# Designing a minibinder against a DUF1508 protein

The target is a DUF1508 domain-containing protein from Stenotrophomonas maltophilia.

Target sequence: MYFEVYRTSGWMGFVPFGKKWRWRLKSIDGTTLMQSNETFDDRSGCLSMITLLQSNRCHVVDADAGRVMRREGTEWVDAGNAESLLTASR

Starting binder: QSVLASLIQKFKTNPEAAKKFLKNAQPPSKEGAKKFLKELEAEKNESKFSEETVEIAKKVVEKYLEKQ

The predicted pose of the binder on its target:
Amino acid sequence: MYFEVYRTSGWMGFVPFGKKWRWRLKSIDGTTLMQSNETFDDRSGCLSMITLLQSNRCHVVDADAGRVMRREGTEWVDAGNAESLLTASR
Amino acid sequence: QSVLASLIQKFKTNPEAAKKFLKNAQPPSKEGAKKFLKELEAEKNESKFSEETVEIAKKVVEKYLEKQ
Repeated sequence: MYFEVYRTSGWMGFVPFGKKWRWRLKSIDGTTLMQSNETFDDRSGCLSMITLLQSNRCHVVDADAGRVMRREGTEWVDAGNAESLLTASR
Repeated sequence: QSVLASLIQKFKTNPEAAKKFLKNAQPPSKEGAKKFLKELEAEKNESKFSEETVEIAKKVVEKYLEKQ
């Protein structure tokens, strides 16, 4: 299983308003196992929650950008295209 | 897998963190809920989960299913 961060549409009445971030936990076959009830104003809030849950170097998929991110020290760095990495069966 | 290992460690050594994680999340469907419990049970067989952690996860899923 792996973490994924993604943007959701915010609604204020009838109009789409602002984008929020959520996280979800997915099985390796792509099934969503758990998703956050809480929303975050920015991506860094989601990533901070995931960092609290992991003790080591971790990878997170940004589903909005289609990119994999890797934790390097105190930074998140781009680690490649999510489609290519997730569809590779090795 | 390193993600799974981290979750197992959090559940095993810090029940309050496990509760908070589960409280801030829910399964999106009955199928997802069953799959999550199945993956947790597989990890239990490897002695990576406590009975308490499995019970908390089961209660969250049961509560979700009762709302459906």

All structures and binding effects here are model predictions, and experiments could show otherwise.

## The binder's central loop and its flanking helices

What do N24Y, Q26N and P27T do together?

Prediction: The mutant scores below the starting design, which remains the current lead. Originally, binder N24 and Q26 form backbone hydrogen bonds with target N37 and Q35, while binder P27 rests on target M34. Losing the rigid proline may loosen this arrangement, but the mutant's pose is too uncertain to tell.

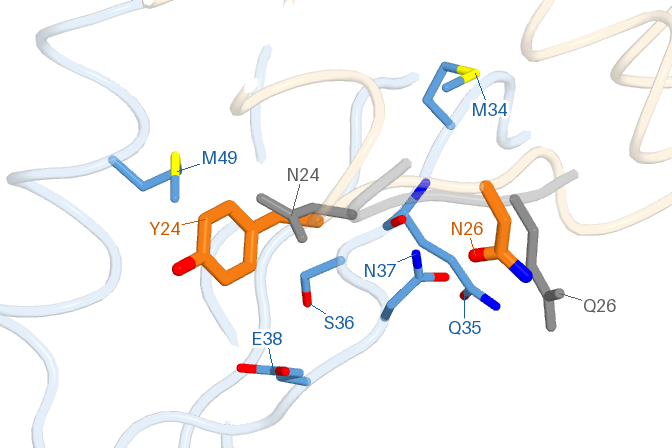
N24Y and Q26N near target Q35, N37 and M49, with old side chains gray, new ones orange and target residues blue. Dashes in these pictures mark polar contacts in a single prediction; the text follows the consensus of the predictions, so the two can differ.

How does A25R fare with F36L?

Prediction: It scores far below the current lead, with no reliable pose. Binder A25 touches target W23, and F36 in helix 3 covers target M1, L25, L33 and M34. Leucine may underfill that greasy patch, or arginine may crowd the tryptophan.

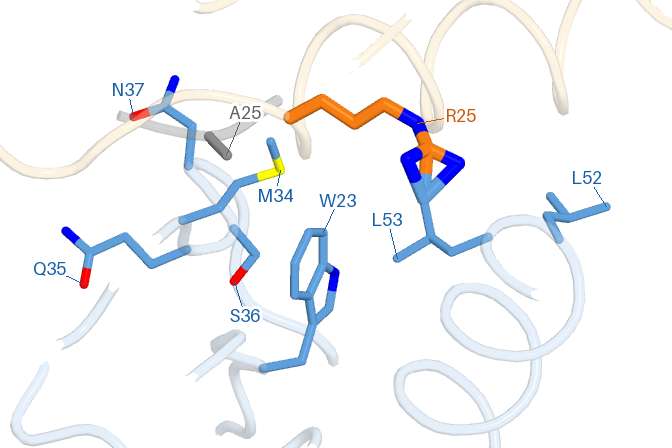
A25R beside target W23, M34 and Q35.

## Helix 1 and the loop

What follows from S2W, L4Y and P27L?

Prediction: The score falls below the current lead's. Binder S2 has no steady partner, while L4 meets target M1 and P27 meets target M34. All three replacements add bulk, but the model cannot place the mutant dependably, leaving the cause open.

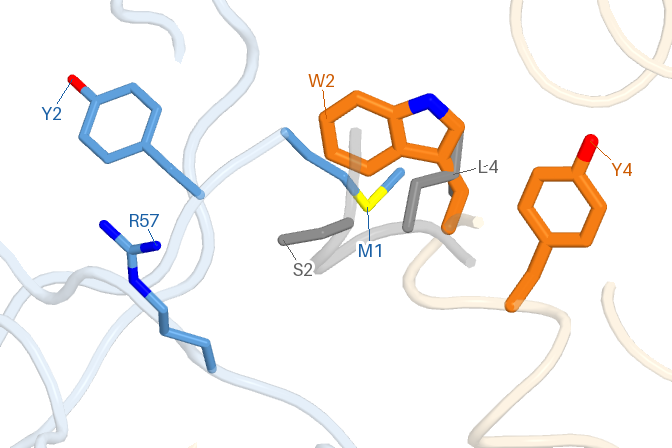
L4Y and S2W near target M1, Y2 and R57, with the mutant laid onto the earlier pose.

What about V3N, A25M and E39D?

Prediction: This mutant scores below the current lead, and its placement is uncertain. Binder V3 lies against target M1 and F3, a nonpolar setting that probably suits asparagine poorly. Methionine needs more room beside target W23, and aspartate may be too short to keep binder E39's hydrogen bond to target S27.

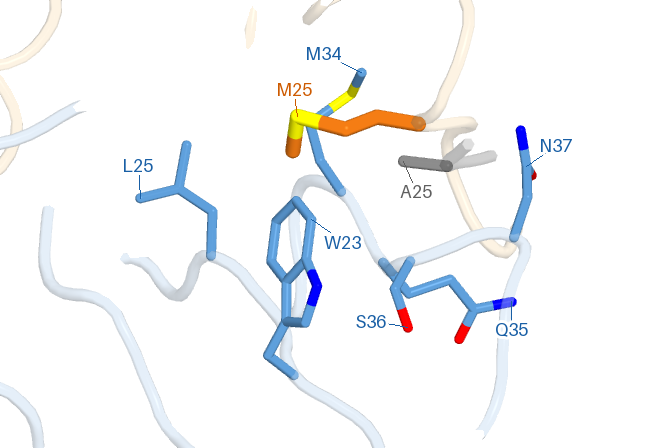
A25M near target W23, L25 and M34.

Where do L7V, K10N and P27R leave the design?

Prediction: They put it far below the current lead, without a trustworthy pose. Binder L7 only grazes target L25 and L53, and valine is shorter still. Binder K10 bonds to the backbone of target L52 and lies along L53, a reach asparagine may lack. Arginine also brings charge to the position facing target M34.

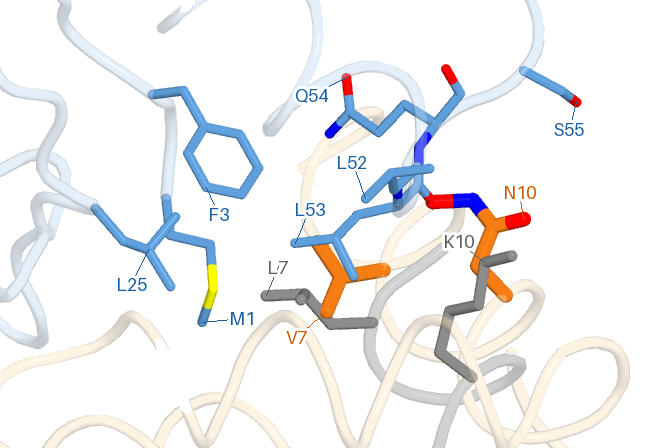
K10N and L7V near target F3, L25, L52 and L53.

## Helices 2 and 3 and the loop between them

What happens with F21L and E39W?

Prediction: The pair scores far below the current lead, and no dependable pose emerges. Binder F21 sits against target W23 and L53, where leucine would offer less surface. Tryptophan at binder position 39 swaps the carboxylate that bonds to target S27 for a bulky ring. Either could matter.

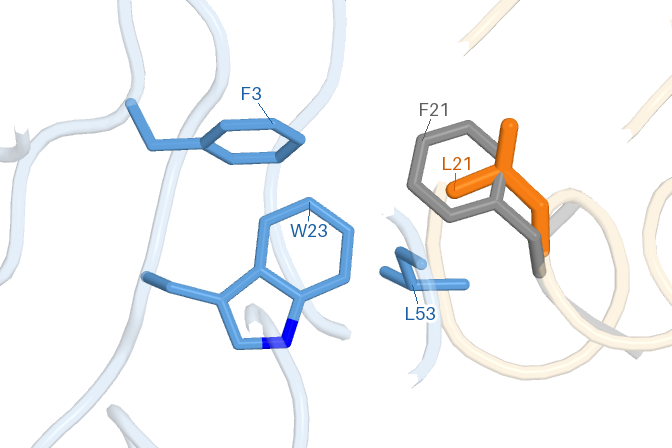
F21L beside target F3, W23 and L53.

How do N24D and P27W compare?

Prediction: The mutant scores about level with the current lead and is not carried forward. Binder D24 only brushes target N37, losing the backbone bond, but W27 extends the contact with target M34 to L33. Binder Q26 gains hydrogen bonds to target R22 and Q35, while binder A25 leaves target W23. Gains and losses may cancel, and proline is evidently dispensable in this combination.

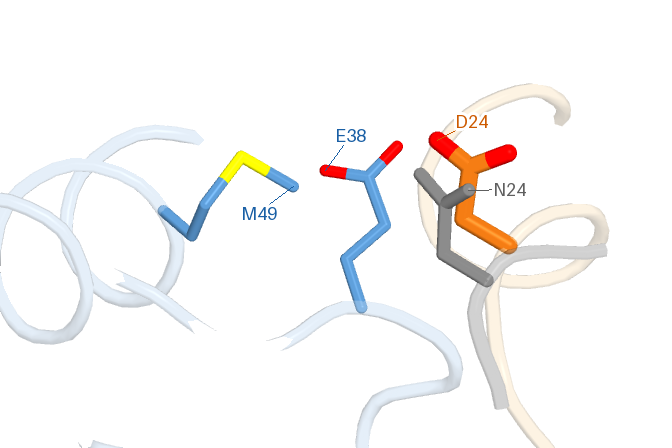
N24D near target E38 and M49.

What is the effect of F21K, A25P and K35E?

Prediction: The result scores far below the current lead and has no settled pose. Binder K35 forms a salt bridge with target D29, so glutamate would likely bring repulsion. Lysine replaces the ring beside target W23 and L53 with a charge, and proline constrains the binder's loop.

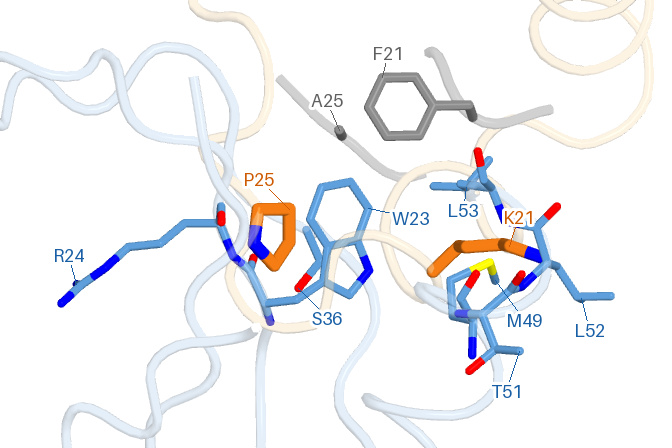
F21K and A25P near target W23, M49 and L53, with the mutant laid onto the earlier pose.

How does A25R fare alongside E39T?

Prediction: It lands far below the current lead, with its position unresolved. Arginine may fit poorly against target W23, and threonine may fall short of binder E39's partners, target M1 and S27. Both A25R mutants carry a second replacement, so arginine's own effect is unknown.

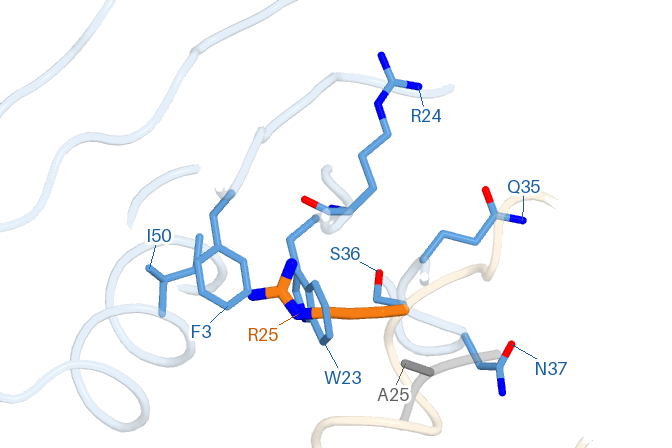
A25R near target W23, Q35 and N37, with the mutant laid onto the earlier pose.

What comes of K10D, A25E and E39L?

Prediction: Together they score far below the current lead, giving no reliable pose. Aspartate cannot ordinarily donate binder K10's hydrogen bond to the backbone of target L52, and leucine's side chain cannot bond to target S27. Glutamate also puts a charge beside target W23.

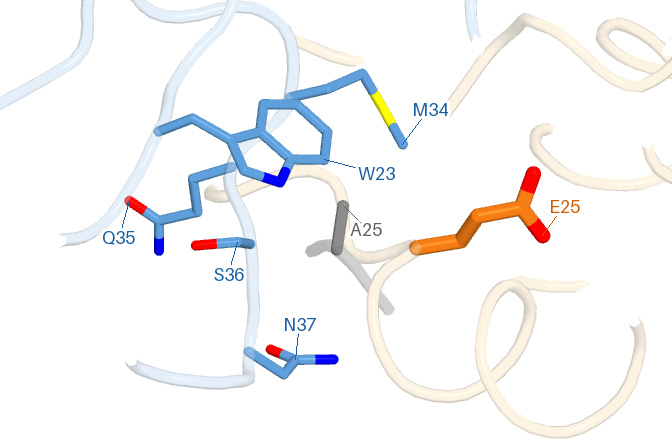
A25E beside target W23, Q35 and N37.

## Backbone pairing with target Q35 and N37

What do L7M, N24V and Q26S change?

Prediction: This mutant scores above the current lead and takes its place, carrying all three replacements forward. Binder M7 reaches target F3, whereas leucine made only glancing contacts. Binder V24 keeps the backbone bond to target N37 and adds packing on W23 and M49. Binder S26 retains the pairing with target Q35 and bonds to N37. Fuller packing around intact backbone bonds may explain the gain.

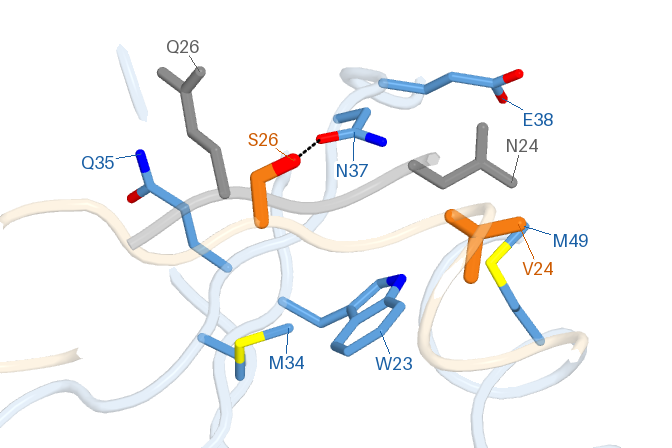
N24V and Q26S near target W23, Q35, N37 and M49.

What if V3M, S26T and E39L are added?

Prediction: The mutant scores below the current lead. Binder V3, which now only brushes target L85, becomes a methionine against target Y2 and H59. Binder T26 still pairs with target Q35 but loses a backbone bond to N37. Binder L39 keeps target M1 and adds L33, losing the bond to S27. The new packing may not repay the lost hydrogen bonds.

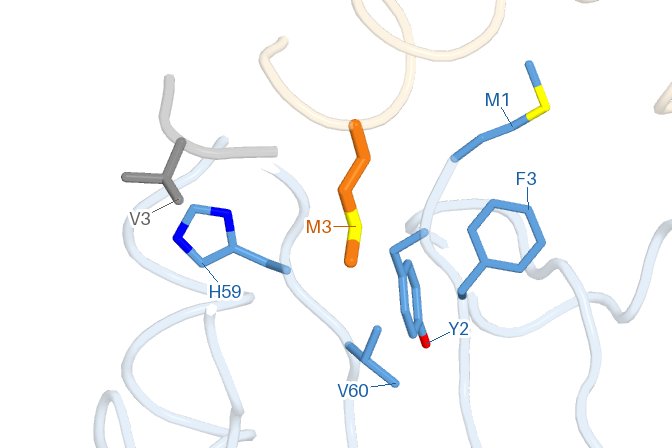
V3M near target Y2, F3 and H59, with the old binder laid onto the new pose.

How does the design respond to S26I and F36T?

Prediction: It scores far below the current lead, and the pose becomes uncertain. Isoleucine lacks the hydroxyl that binder S26 offers target N37. Threonine probably leaves much of target M1, L25, L33 and M34 uncovered.

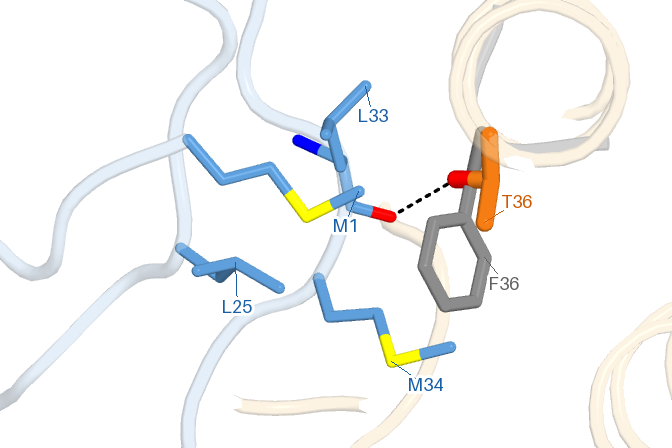
F36T facing target M1, L25, L33 and M34.

## The end of helix 2

What do K20A and V24N do?

Prediction: The mutant scores far above the current lead and succeeds it, keeping both replacements. Binder K20 lay on target L53, while alanine only skims L52 and L53. The restored binder N24 keeps target M49 and the backbone pairing with N37, but leaves W23. Binder A17 now meets target L52, and binder V60 meets target M34. Removing the long lysine may let the helix settle closer, though neither replacement is tested alone.

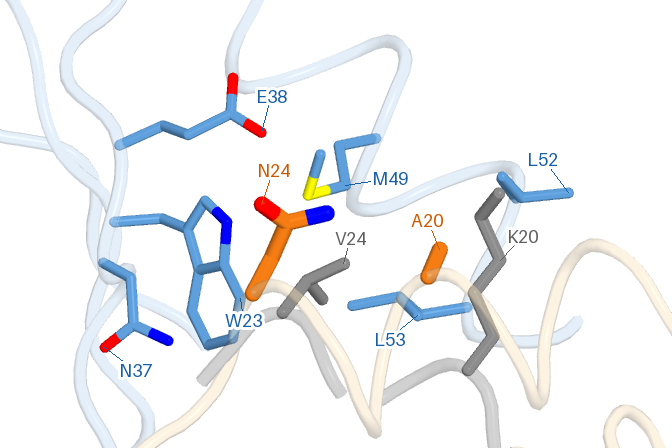
V24N and K20A near target N37, M49, L52 and L53.

What happens with N24V and K35R?

Prediction: The score drops far below the current lead's. The local contacts explain little: binder V24 keeps asparagine's partners, and R35 retains the salt bridge to target D29, bonding to S27 but leaving T31. Elsewhere, binder A17 and V60 lose their packing, and binder K10 loses its bond to the backbone of target T51, suggesting a changed fit.

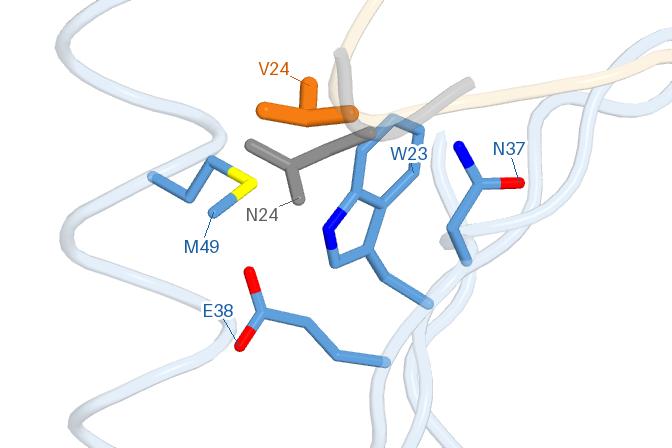
N24V beside target W23, N37 and M49.

And how do V3P and N24V fare?

Prediction: This pair scores far below the current lead. The pose shifts, and binder position 3 moves from target M1 and F3 to H59. Binder L4 leaves target M1, and binder S6 and K10 lose bonds to the backbone of target S55 and T51. Proline may disturb helix 1. Binder V24 adds contact with target W23, but both returns to valine accompany large drops, hinting that asparagine suits the A20 background better.

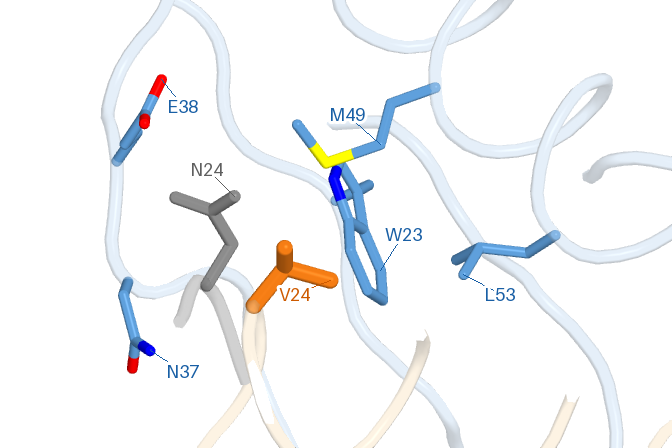
N24V near target W23, N37, M49 and L53.

## What this target wants from a binder

The best design is the K20A and V24N mutant, which differs from the start by L7M, K20A and Q26S. It scores far above the start, and its predicted interface is confident.

Its sequence: QSVLASMIQKFKTNPEAAKAFLKNASPPSKEGAKKFLKELEAEKNESKFSEETVEIAKKVVEKYLEKQ

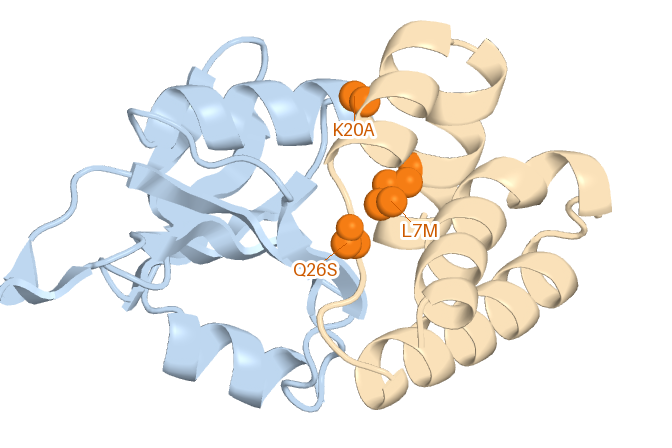
The whole final complex, with the target pale blue, the binder pale orange and side chains that differ from the start as orange spheres.

Because replacements come in groups, individual preferences are inferences. The predictions favor nonpolar cover for the target's exposed hydrophobic residues: binder V3, L4 and M7 around target M1 and F3, binder F21 against target M34 and L53, and binder F36 across target M1, L25, L33 and M34.

They also favor backbone pairing from binder positions 24 and 26 to target N37 and Q35, best with asparagine and serine, and small alanines at binder positions 20 and 25. Long charged side chains supply further anchors: binder K10 to the backbone of target T51, L52 and Q54, binder K35 to target D29, and binder E39 to target S27.

The predictions disfavor combinations that replace either of those phenylalanines, shorten K10, reverse the charge at 35, remove E39, enlarge A25 or put proline at binder position 3.